Biochemist: The target is the tyrosine recombinase XerD from Clostridia, possibly just one domain of it: MELTEVKPIDIQNCLKSTLSYSNDRQRRSYFLLKRVFREAIVNGYCDKNPCDYVKPPKRIKKEAEYFSPDNLVHLFDDDSSVCRMFQLDLWTGLRRGELLALSWDNIDLDNRYLKVCQTLVHTSCGDRIVQTTKSRRDRLIPLHSNAIAILHQIRSQDVSDGFLFVSPITHTVISLRRYNRLYRMFYEQQKTKYPDLQYLTPHKLRHSYATYLIQCGADIETLRALLGHVDITTTQRYVHSNFNQMCKAVNNLKFE

The starting design is a 64-residue minibinder: QDDDDYEDEEDELEHEEWKEYAKENGLKSTDFEAYLKFLKKTGRSTPKDDLLDAFYLKLFRERQ

Predicted structure:
């Protein structure tokens, strides 16, 4: 079968042969096929990637990994605009699209909050800003003093109006893809300074925000509001009781 | 369910592919130009995107 003859149904049938495998292996099989066709397009063997028309196997949710305190100290041991962007992501817990769509109009440094009212989404026509006010999913996030300090630093160096994170050449919002690639290059830079630095994806910054808030005593409804989760069950994945925690809770029981 | 886990998987694969490519070709993982060539070679970027990324990172480092 020539590569130009491979259709989305052929990809689906190939993936069916992986149904006895673990979820991770099923997903890796899909992404391996997607990579193969990307290289085929680059080398002129075909025009389209049939995997683009097939949904990848859904990830079965696991307990989220998060950054250790030492990992955060080493990762953020840098004084660059790129580092400040990822630090802000950690201190606000914003989704990647929400962070990239942040505008100075939605930040109140004096009253120490920001309003999440728009997000950058990937579409077939490229990245687009989408307003969340229509769906009533706006939220306010109080800002930690460290987030305020980072925002002041960004403002002192920002030459564009409106959005916080724009290309200095095109003056357009940083794309979702560039955010990921900037993070990867930033991580590789920090890895040379700290060879033991553990790699975690940039999404784990938001996971760390949520995990440490629970550890600091935030209740689950407060966390849901901060993260912008519609369903509390999504937030419950950050609330993990192990037996030691159950023992601690029971041992603190008082009737006063 | 369209939270972030989905994008994590693709990012992890791209990252692993780049690291293996760099190792096989005797390149430093911090070689930004080689990384941009890798993205182009694997159909993940256009020349405009690569130039903007390189320029952006260079400018940020020069401001430090």

Where does it sit?

Structural biologist: Across an arginine-rich surface that includes the target's Arg35, Arg178 and Arg181, with nonpolar Leu182 and Met185 and a loop around Thr170. The binder uses three helices and an acidic N-terminal stretch. All structures here are computed rather than measured, so every effect on binding is a prediction.

Biochemist: The first trial swaps His15 to Tyr, Ser45 to Ala and Tyr56 to Trp. Is the variant predicted to bind less well than its parent, the best design so far?

Structural biologist: His15 hydrogen-bonds to the target's Arg184, Ser45 grazes Arg181, and Tyr56 lies against Pro168, Ile174 and Leu182. Predicted binding is about the same, so the parent stays. Tyr15 now hydrogen-bonds to the target's Glu188 and Trp56 meets Val82 and Leu182, apparently an even trade.

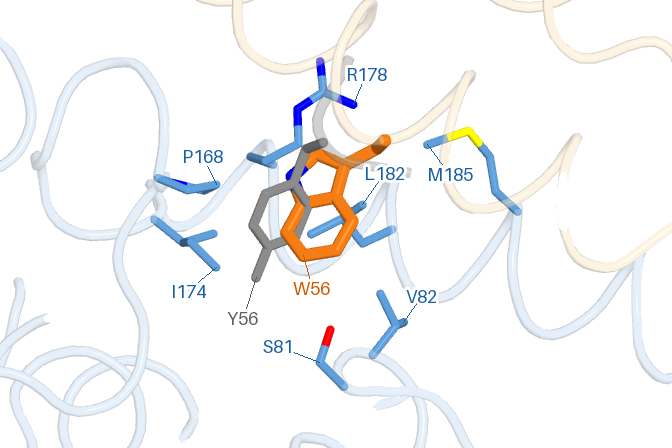
Tyr56 to Trp near the target's Val82 and Leu182, with the old side chain gray, the new one orange and target residues blue. These views use one predicted model apiece and draw its polar contacts as dashes; the text goes by what most predictions agree on, which may be fewer bonds.

Biochemist: Might Lys19 to Asn with Tyr35 to Val be expected to bind more poorly?

Structural biologist: Lys19 has no lasting contact, while Tyr35, in helix 2, rests on the target's Arg184 and Met185. Yes, poorer binding is expected. No reliable pose emerges, but valine may be too short to replace the ring.

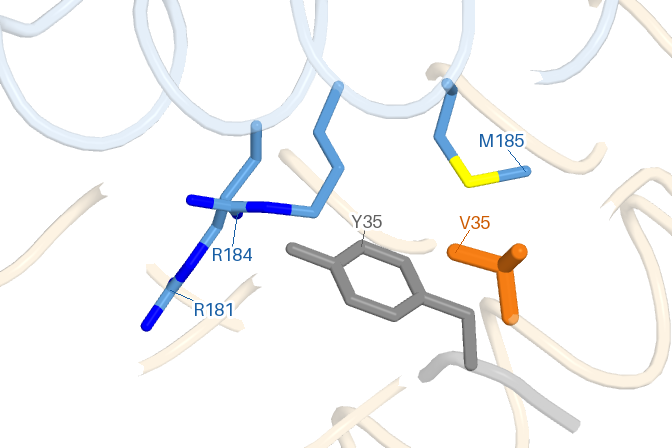
Tyr35 to Val, laid onto the parent's pose, near the target's Arg184 and Met185.

Biochemist: What are Leu39 to Thr, Arg44 to Phe and Arg63 to Val likely to do?

Structural biologist: Leu39 leans on the target's Arg181, which also hydrogen-bonds to the backbone of the binder's loop residue Arg44. Arg63 skims the target's Gln157. The swaps likely diminish binding. Lost leucine packing could contribute, though the variant's placement is uncertain.

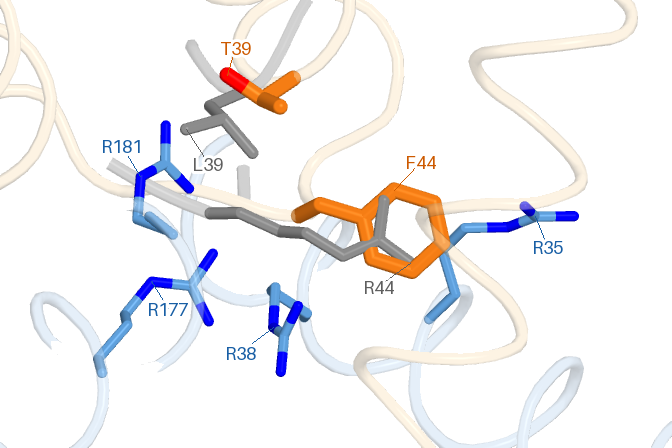
Arg44 to Phe and Leu39 to Thr beside the target's Arg38 and Arg181.

Biochemist: Would Glu10 to Met, Gly43 to Leu and Leu59 to Phe disrupt predicted binding?

Structural biologist: Glu10 forms a salt bridge with the target's Arg38; Gly43 and Leu59 hardly reach the surface. Yes, predicted binding is weaker. Without a dependable pose, I can only suspect the lost charge pair or the loss of a flexible loop glycine.

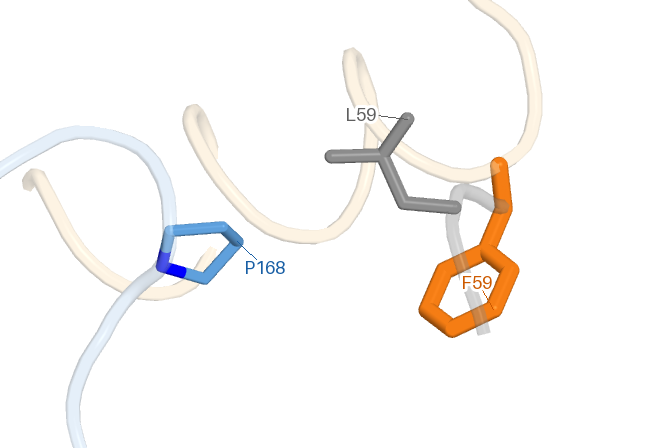
Leu59 to Phe, laid onto the parent's pose, beside the target's Pro168.

Biochemist: Would you expect Glu17 to Asp and Lys19 to Ala to destabilise the complex?

Structural biologist: Both are in helix 1, where Glu17 pairs with the target's Arg35 and Lys19 has no steady partner. No, stability likely stays similar, and the parent is kept. Aspartate preserves the charge, which may suffice, but the geometry is unresolved.

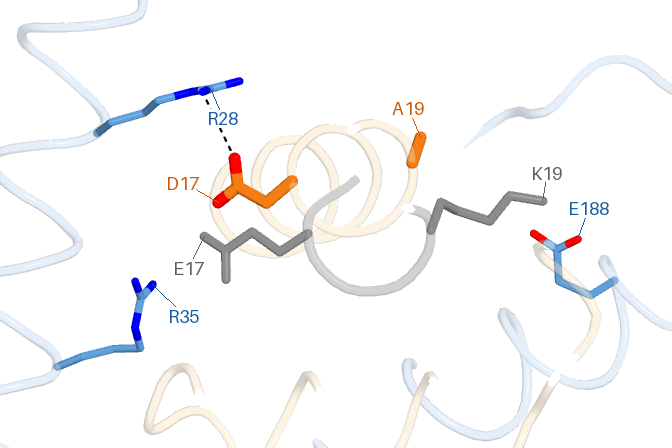
Glu17 to Asp and Lys19 to Ala with the target's Arg28, Arg35 and Glu188.

Biochemist: Is a variant with Glu14 to Met, Arg44 to Phe and Gln64 to Met predicted to bind less well?

Structural biologist: Glu14 bridges to the target's Arg177 and Arg181, Arg44 sits near the like-charged Arg38, and Gln64 brushes Asp78 and Ser80. No, it is expected to bind about as well, so the parent stands. In a shifted pose, Phe44 lies against the target's Arg35 and Arg38, and Met64 against Gln189. Reduced repulsion may offset the lost salt bridges.

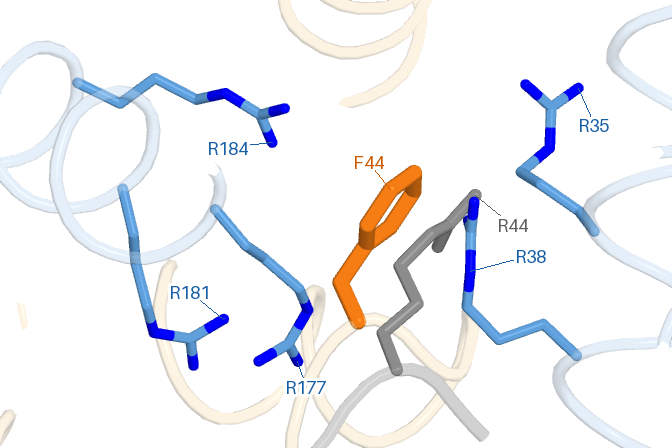
Arg44 to Phe among the target's Arg35, Arg38, Arg177 and Arg181.

Biochemist: Might Phe32 to Tyr, Tyr35 to Met and Arg44 to Gln be expected to weaken binding?

Structural biologist: Both rings cover the target's Met185, and Arg44 touches its Arg38. Yes, weaker binding is expected. The modelled arrangement is too doubtful to explain why, though losing the Tyr35 ring is again a candidate.

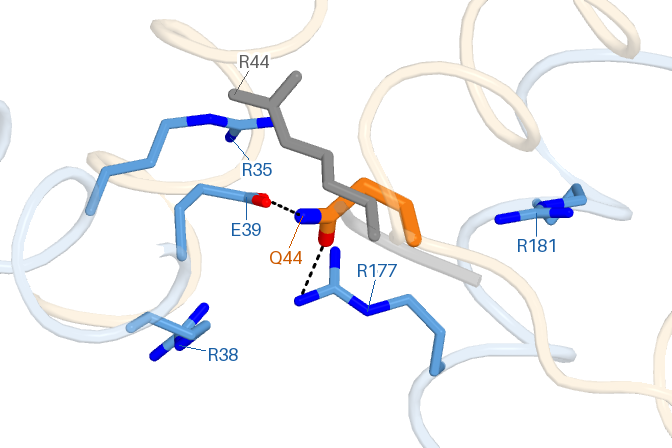
Arg44 to Gln near the target's Arg38, Arg177 and Arg181.

Biochemist: What's the likely effect of Ser29 to Ile, Thr42 to Trp and Arg44 to Tyr?

Structural biologist: Ser29, in a loop, hydrogen-bonds to the target's Glu188; Thr42 grazes its Arg38, where the binder's Arg44 rests. Binding likely diminishes. Isoleucine cannot make that side-chain bond, and two new rings might crowd the site, but there is no trustworthy pose to check.

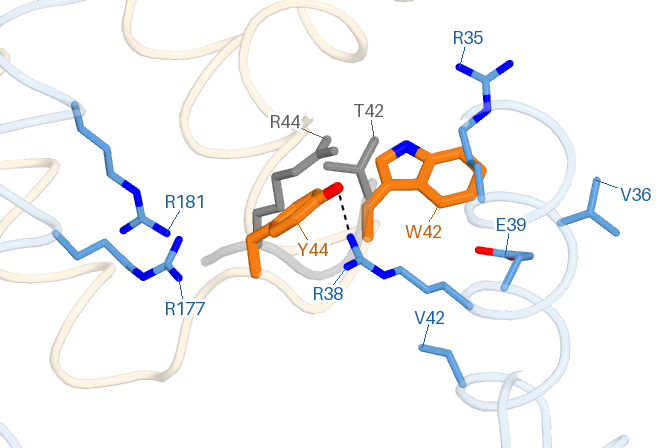
Arg44 to Tyr and Thr42 to Trp near the target's Arg38, Glu39 and Val42.

Biochemist: Would Ser29 to Ala with Leu39 to Asn disrupt modelled binding?

Structural biologist: They contact the target's Glu188 and Arg181, respectively. No, predicted binding looks undisturbed, and the parent remains. Ala29 loses the hydrogen bond, suggesting it is dispensable, while Asn39 still rests on the target's Arg181.

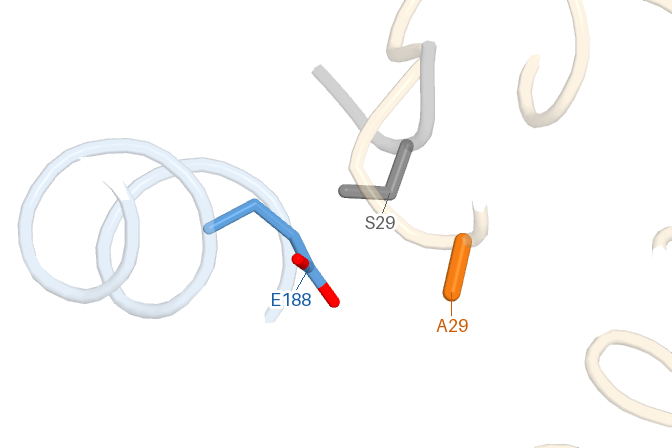
Ser29 to Ala beside the target's Glu188.

Biochemist: Would you expect His15 to Trp, Phe32 to Tyr and Arg63 to Asn to destabilise the complex?

Structural biologist: His15 touches the target's Arg184 and Tyr199, Phe32 covers Met185, and Arg63 scarcely reaches Gln157. No, the complex is likely stabilised, and this becomes the parent. Trp15 lies along the target's Arg184, Tyr32 stays on Met185, and Asn63 meets Ser80. A broad indole suits an arginine neighbour, but any of the swaps could be responsible.

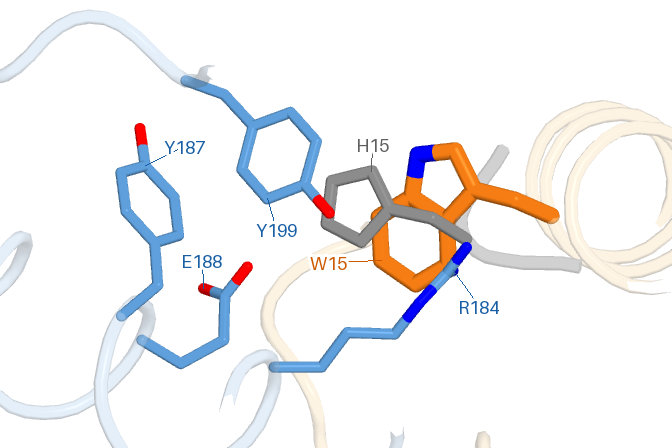
His15 to Trp near the target's Arg184, Glu188 and Tyr199.

Biochemist: Is Glu9 to Arg with Leu52 to Glu predicted to bind less well than this new parent?

Structural biologist: Glu9 forms a salt bridge with the target's Arg27, and Leu52, in helix 3, touches its Ser167 and Arg178. No, it is predicted to bind far better, and both swaps carry forward. Glu52 pairs with the target's Arg178 and hydrogen-bonds to Thr170. The binder's Lys48 also gains hydrogen bonds to the target's Thr170, Thr172 and Val173 backbone. That polar network plausibly outweighs placing Arg9 beside a like charge.

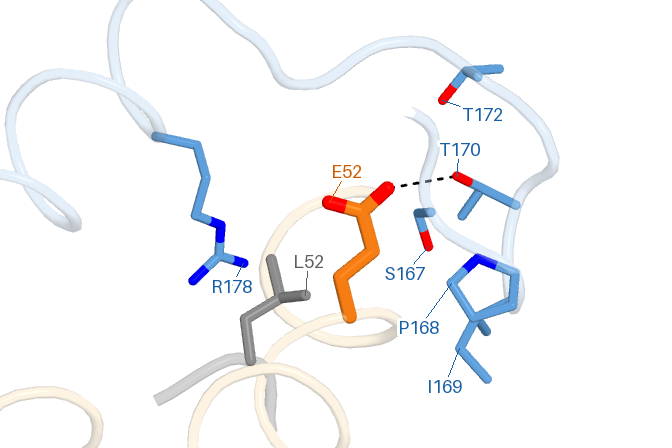
Leu52 to Glu among the target's Ser167, Thr170 and Arg178.

Biochemist: What are Glu14 to Lys, Lys48 to Glu and Leu51 to Gly likely to do?

Structural biologist: Glu14 pairs with the target's Arg181, Lys48 holds its Thr170 loop, and Leu51 rests on that threonine. The swaps likely diminish binding greatly. The pose moves, Lys14 has no steady partner, and Glu48 loses the loop's hydrogen bonds, which a carboxylate cannot donate. Glycine may also loosen the helix.

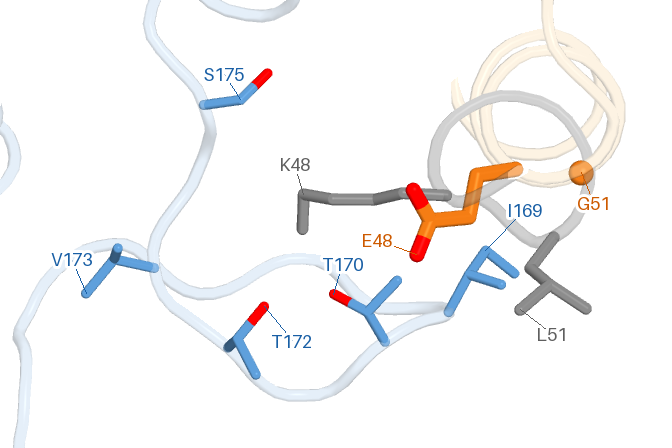
Lys48 to Glu and Leu51 to Gly beside the target's Thr170, Thr172 and Val173.

Biochemist: Would Tyr56 to Trp alone be expected to disrupt binding?

Structural biologist: In this parent, Tyr56 sits against the target's Arg178 and Leu182. No, the swap enhances predicted binding and is kept. Trp56 retains both contacts and adds the target's Ile174. The binder's Asp49 settles against Arg178 of the target, although Glu52 loses its salt bridge there. The larger ring probably fills the patch better; different surroundings or companion swaps may have masked that in the first trial.

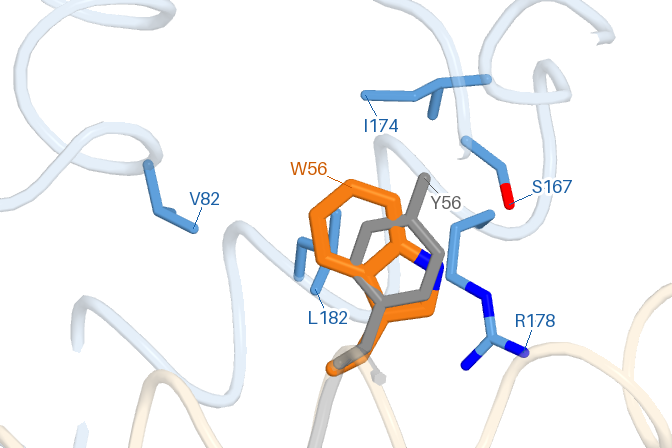
Tyr56 to Trp against the target's Ile174, Arg178 and Leu182.

Biochemist: Would you expect Thr30 to Ser, Tyr35 to Met and Asp53 to Glu to destabilise the complex?

Structural biologist: Thr30 brushes the target's Thr192, Tyr35 covers Met185, and Asp53 bridges to Arg178. Yes, it is likely destabilised severely. No pose is convincing, so blaming the missing ring or the longer acid is conjecture.

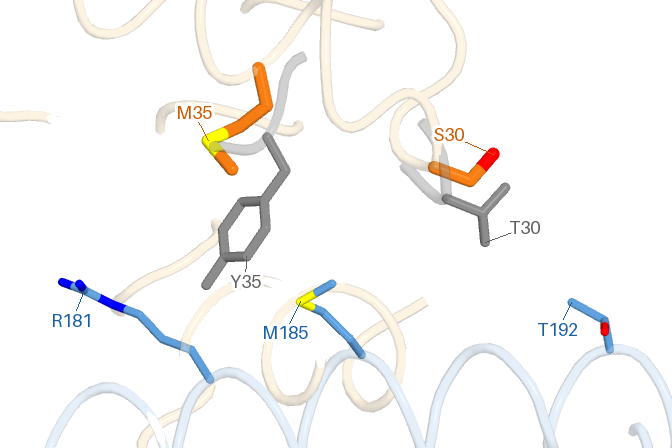
Tyr35 to Met and Thr30 to Ser, laid onto the parent's pose, near the target's Met185 and Thr192.

Biochemist: Is a variant with Glu7 to Ser, Lys19 to Arg and Asp53 to Glu predicted to bind less well?

Structural biologist: Of these, only Asp53 has a steady partner, the target's Arg178. Yes, predicted binding is far weaker. Yet Glu53 bridges to the target's Arg178 and Arg181, and Arg19 to Glu188. The binder shifts, losing hydrogen bonds from Lys48 to the target's Thr170 and from Tyr32 to its Gln189 backbone. The added salt bridges may come at the expense of overall fit.

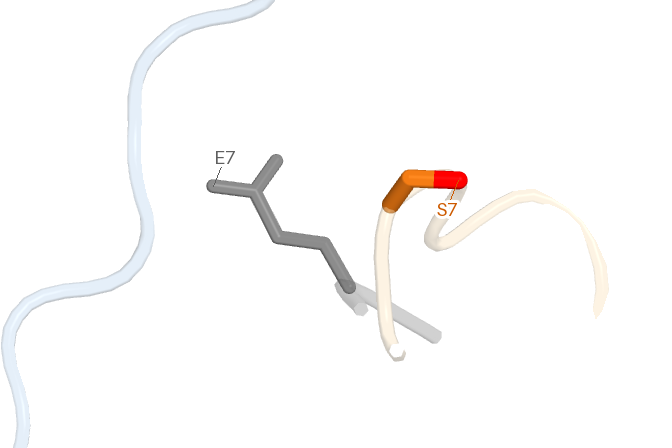
Glu7 to Ser, with the old binder laid onto the new pose and no target residue close enough to draw.

Biochemist: Might Tyr35 to Met with Phe55 to Tyr be expected to bind more poorly?

Structural biologist: Tyr35 lies on the target's Met185, and Phe55 on its Pro168 and Ile169. Yes, much poorer binding is expected. Both replacements keep those partners, and although Lys48 loses its bond to the target's Thr170, the contacts don't readily explain so large a drop.

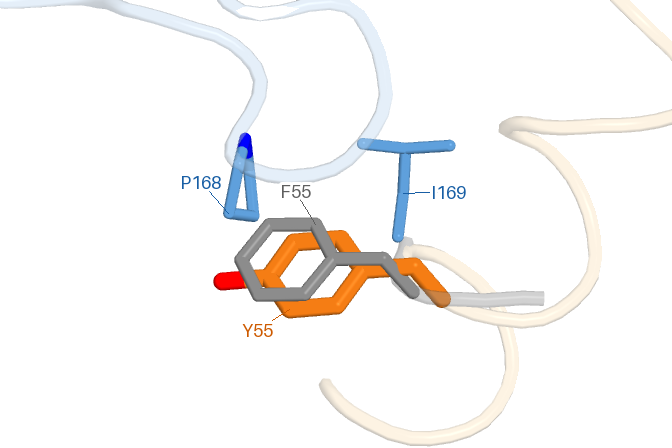
Phe55 to Tyr against the target's Pro168 and Ile169.

Biochemist: What's Lys48 to Val likely to do?

Structural biologist: Lys48 hydrogen-bonds to the target's Thr170, Thr172 and Val173 backbone. The swap likely diminishes binding sharply. Val48 only grazes the target's Thr170, the pose shifts, and the binder's Glu14 loses its salt bridge. As a lone swap, this suggests that lysine's reach and amino group anchor the binder.

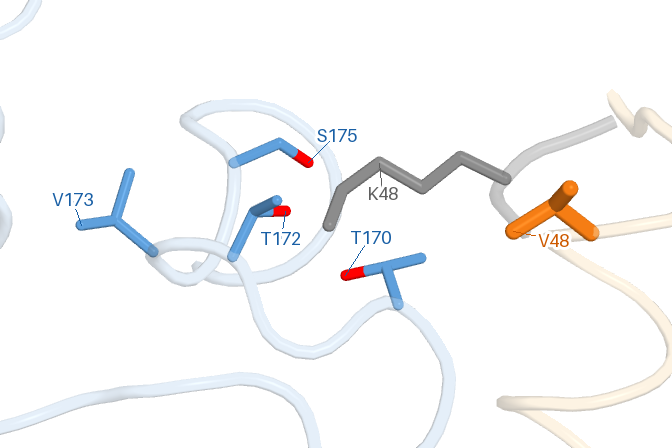
Lys48 to Val beside the target's Thr170, Thr172 and Val173.

Biochemist: Which design comes out best?

Structural biologist: The one combining Glu9 to Arg, His15 to Trp, Phe32 to Tyr, Leu52 to Glu, Tyr56 to Trp and Arg63 to Asn: QDDDDYEDREDELEWEEWKEYAKENGLKSTDYEAYLKFLKKTGRSTPKDDLEDAFWLKLFRENQ

It is predicted to bind far better than the start, with a confidently modelled interface.

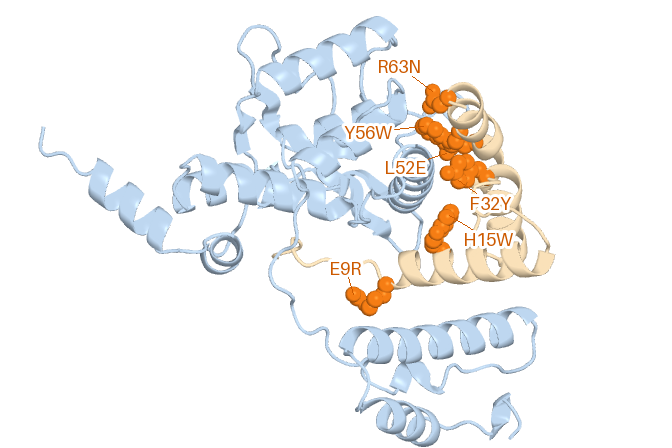
The final complex, with the target pale blue, the binder pale orange and side chains that differ from the start as orange spheres.

Biochemist: So what does this target want from a binder?

Structural biologist: The predictions most clearly favor two features of helix 3: a long hydrogen-bond donor, Lys48, for the target's Thr170 loop, and a large aromatic, Trp56, for its Ile174 and Leu182 patch. They also favor acids facing that loop and the target's Arg178 and Arg181, supplied by the binder's Glu14, Asp49, Glu52 and Asp53. Rings complete the fit: Trp15 on the target's Arg184, Tyr32 and Tyr35 on its Met185, and Phe55 on its Pro168 and Ile169. Those preferences rest on contacts and grouped swaps.

Above all, the predictions argue against a short nonpolar residue at binder position 48. Every trial replacing Tyr35 or lengthening Asp53 also fares worse, though always alongside other swaps. Even on this charged surface, extra salt bridges don't guarantee better predicted binding, and keeping the hydrogen bonds to the target's loop appears to matter more.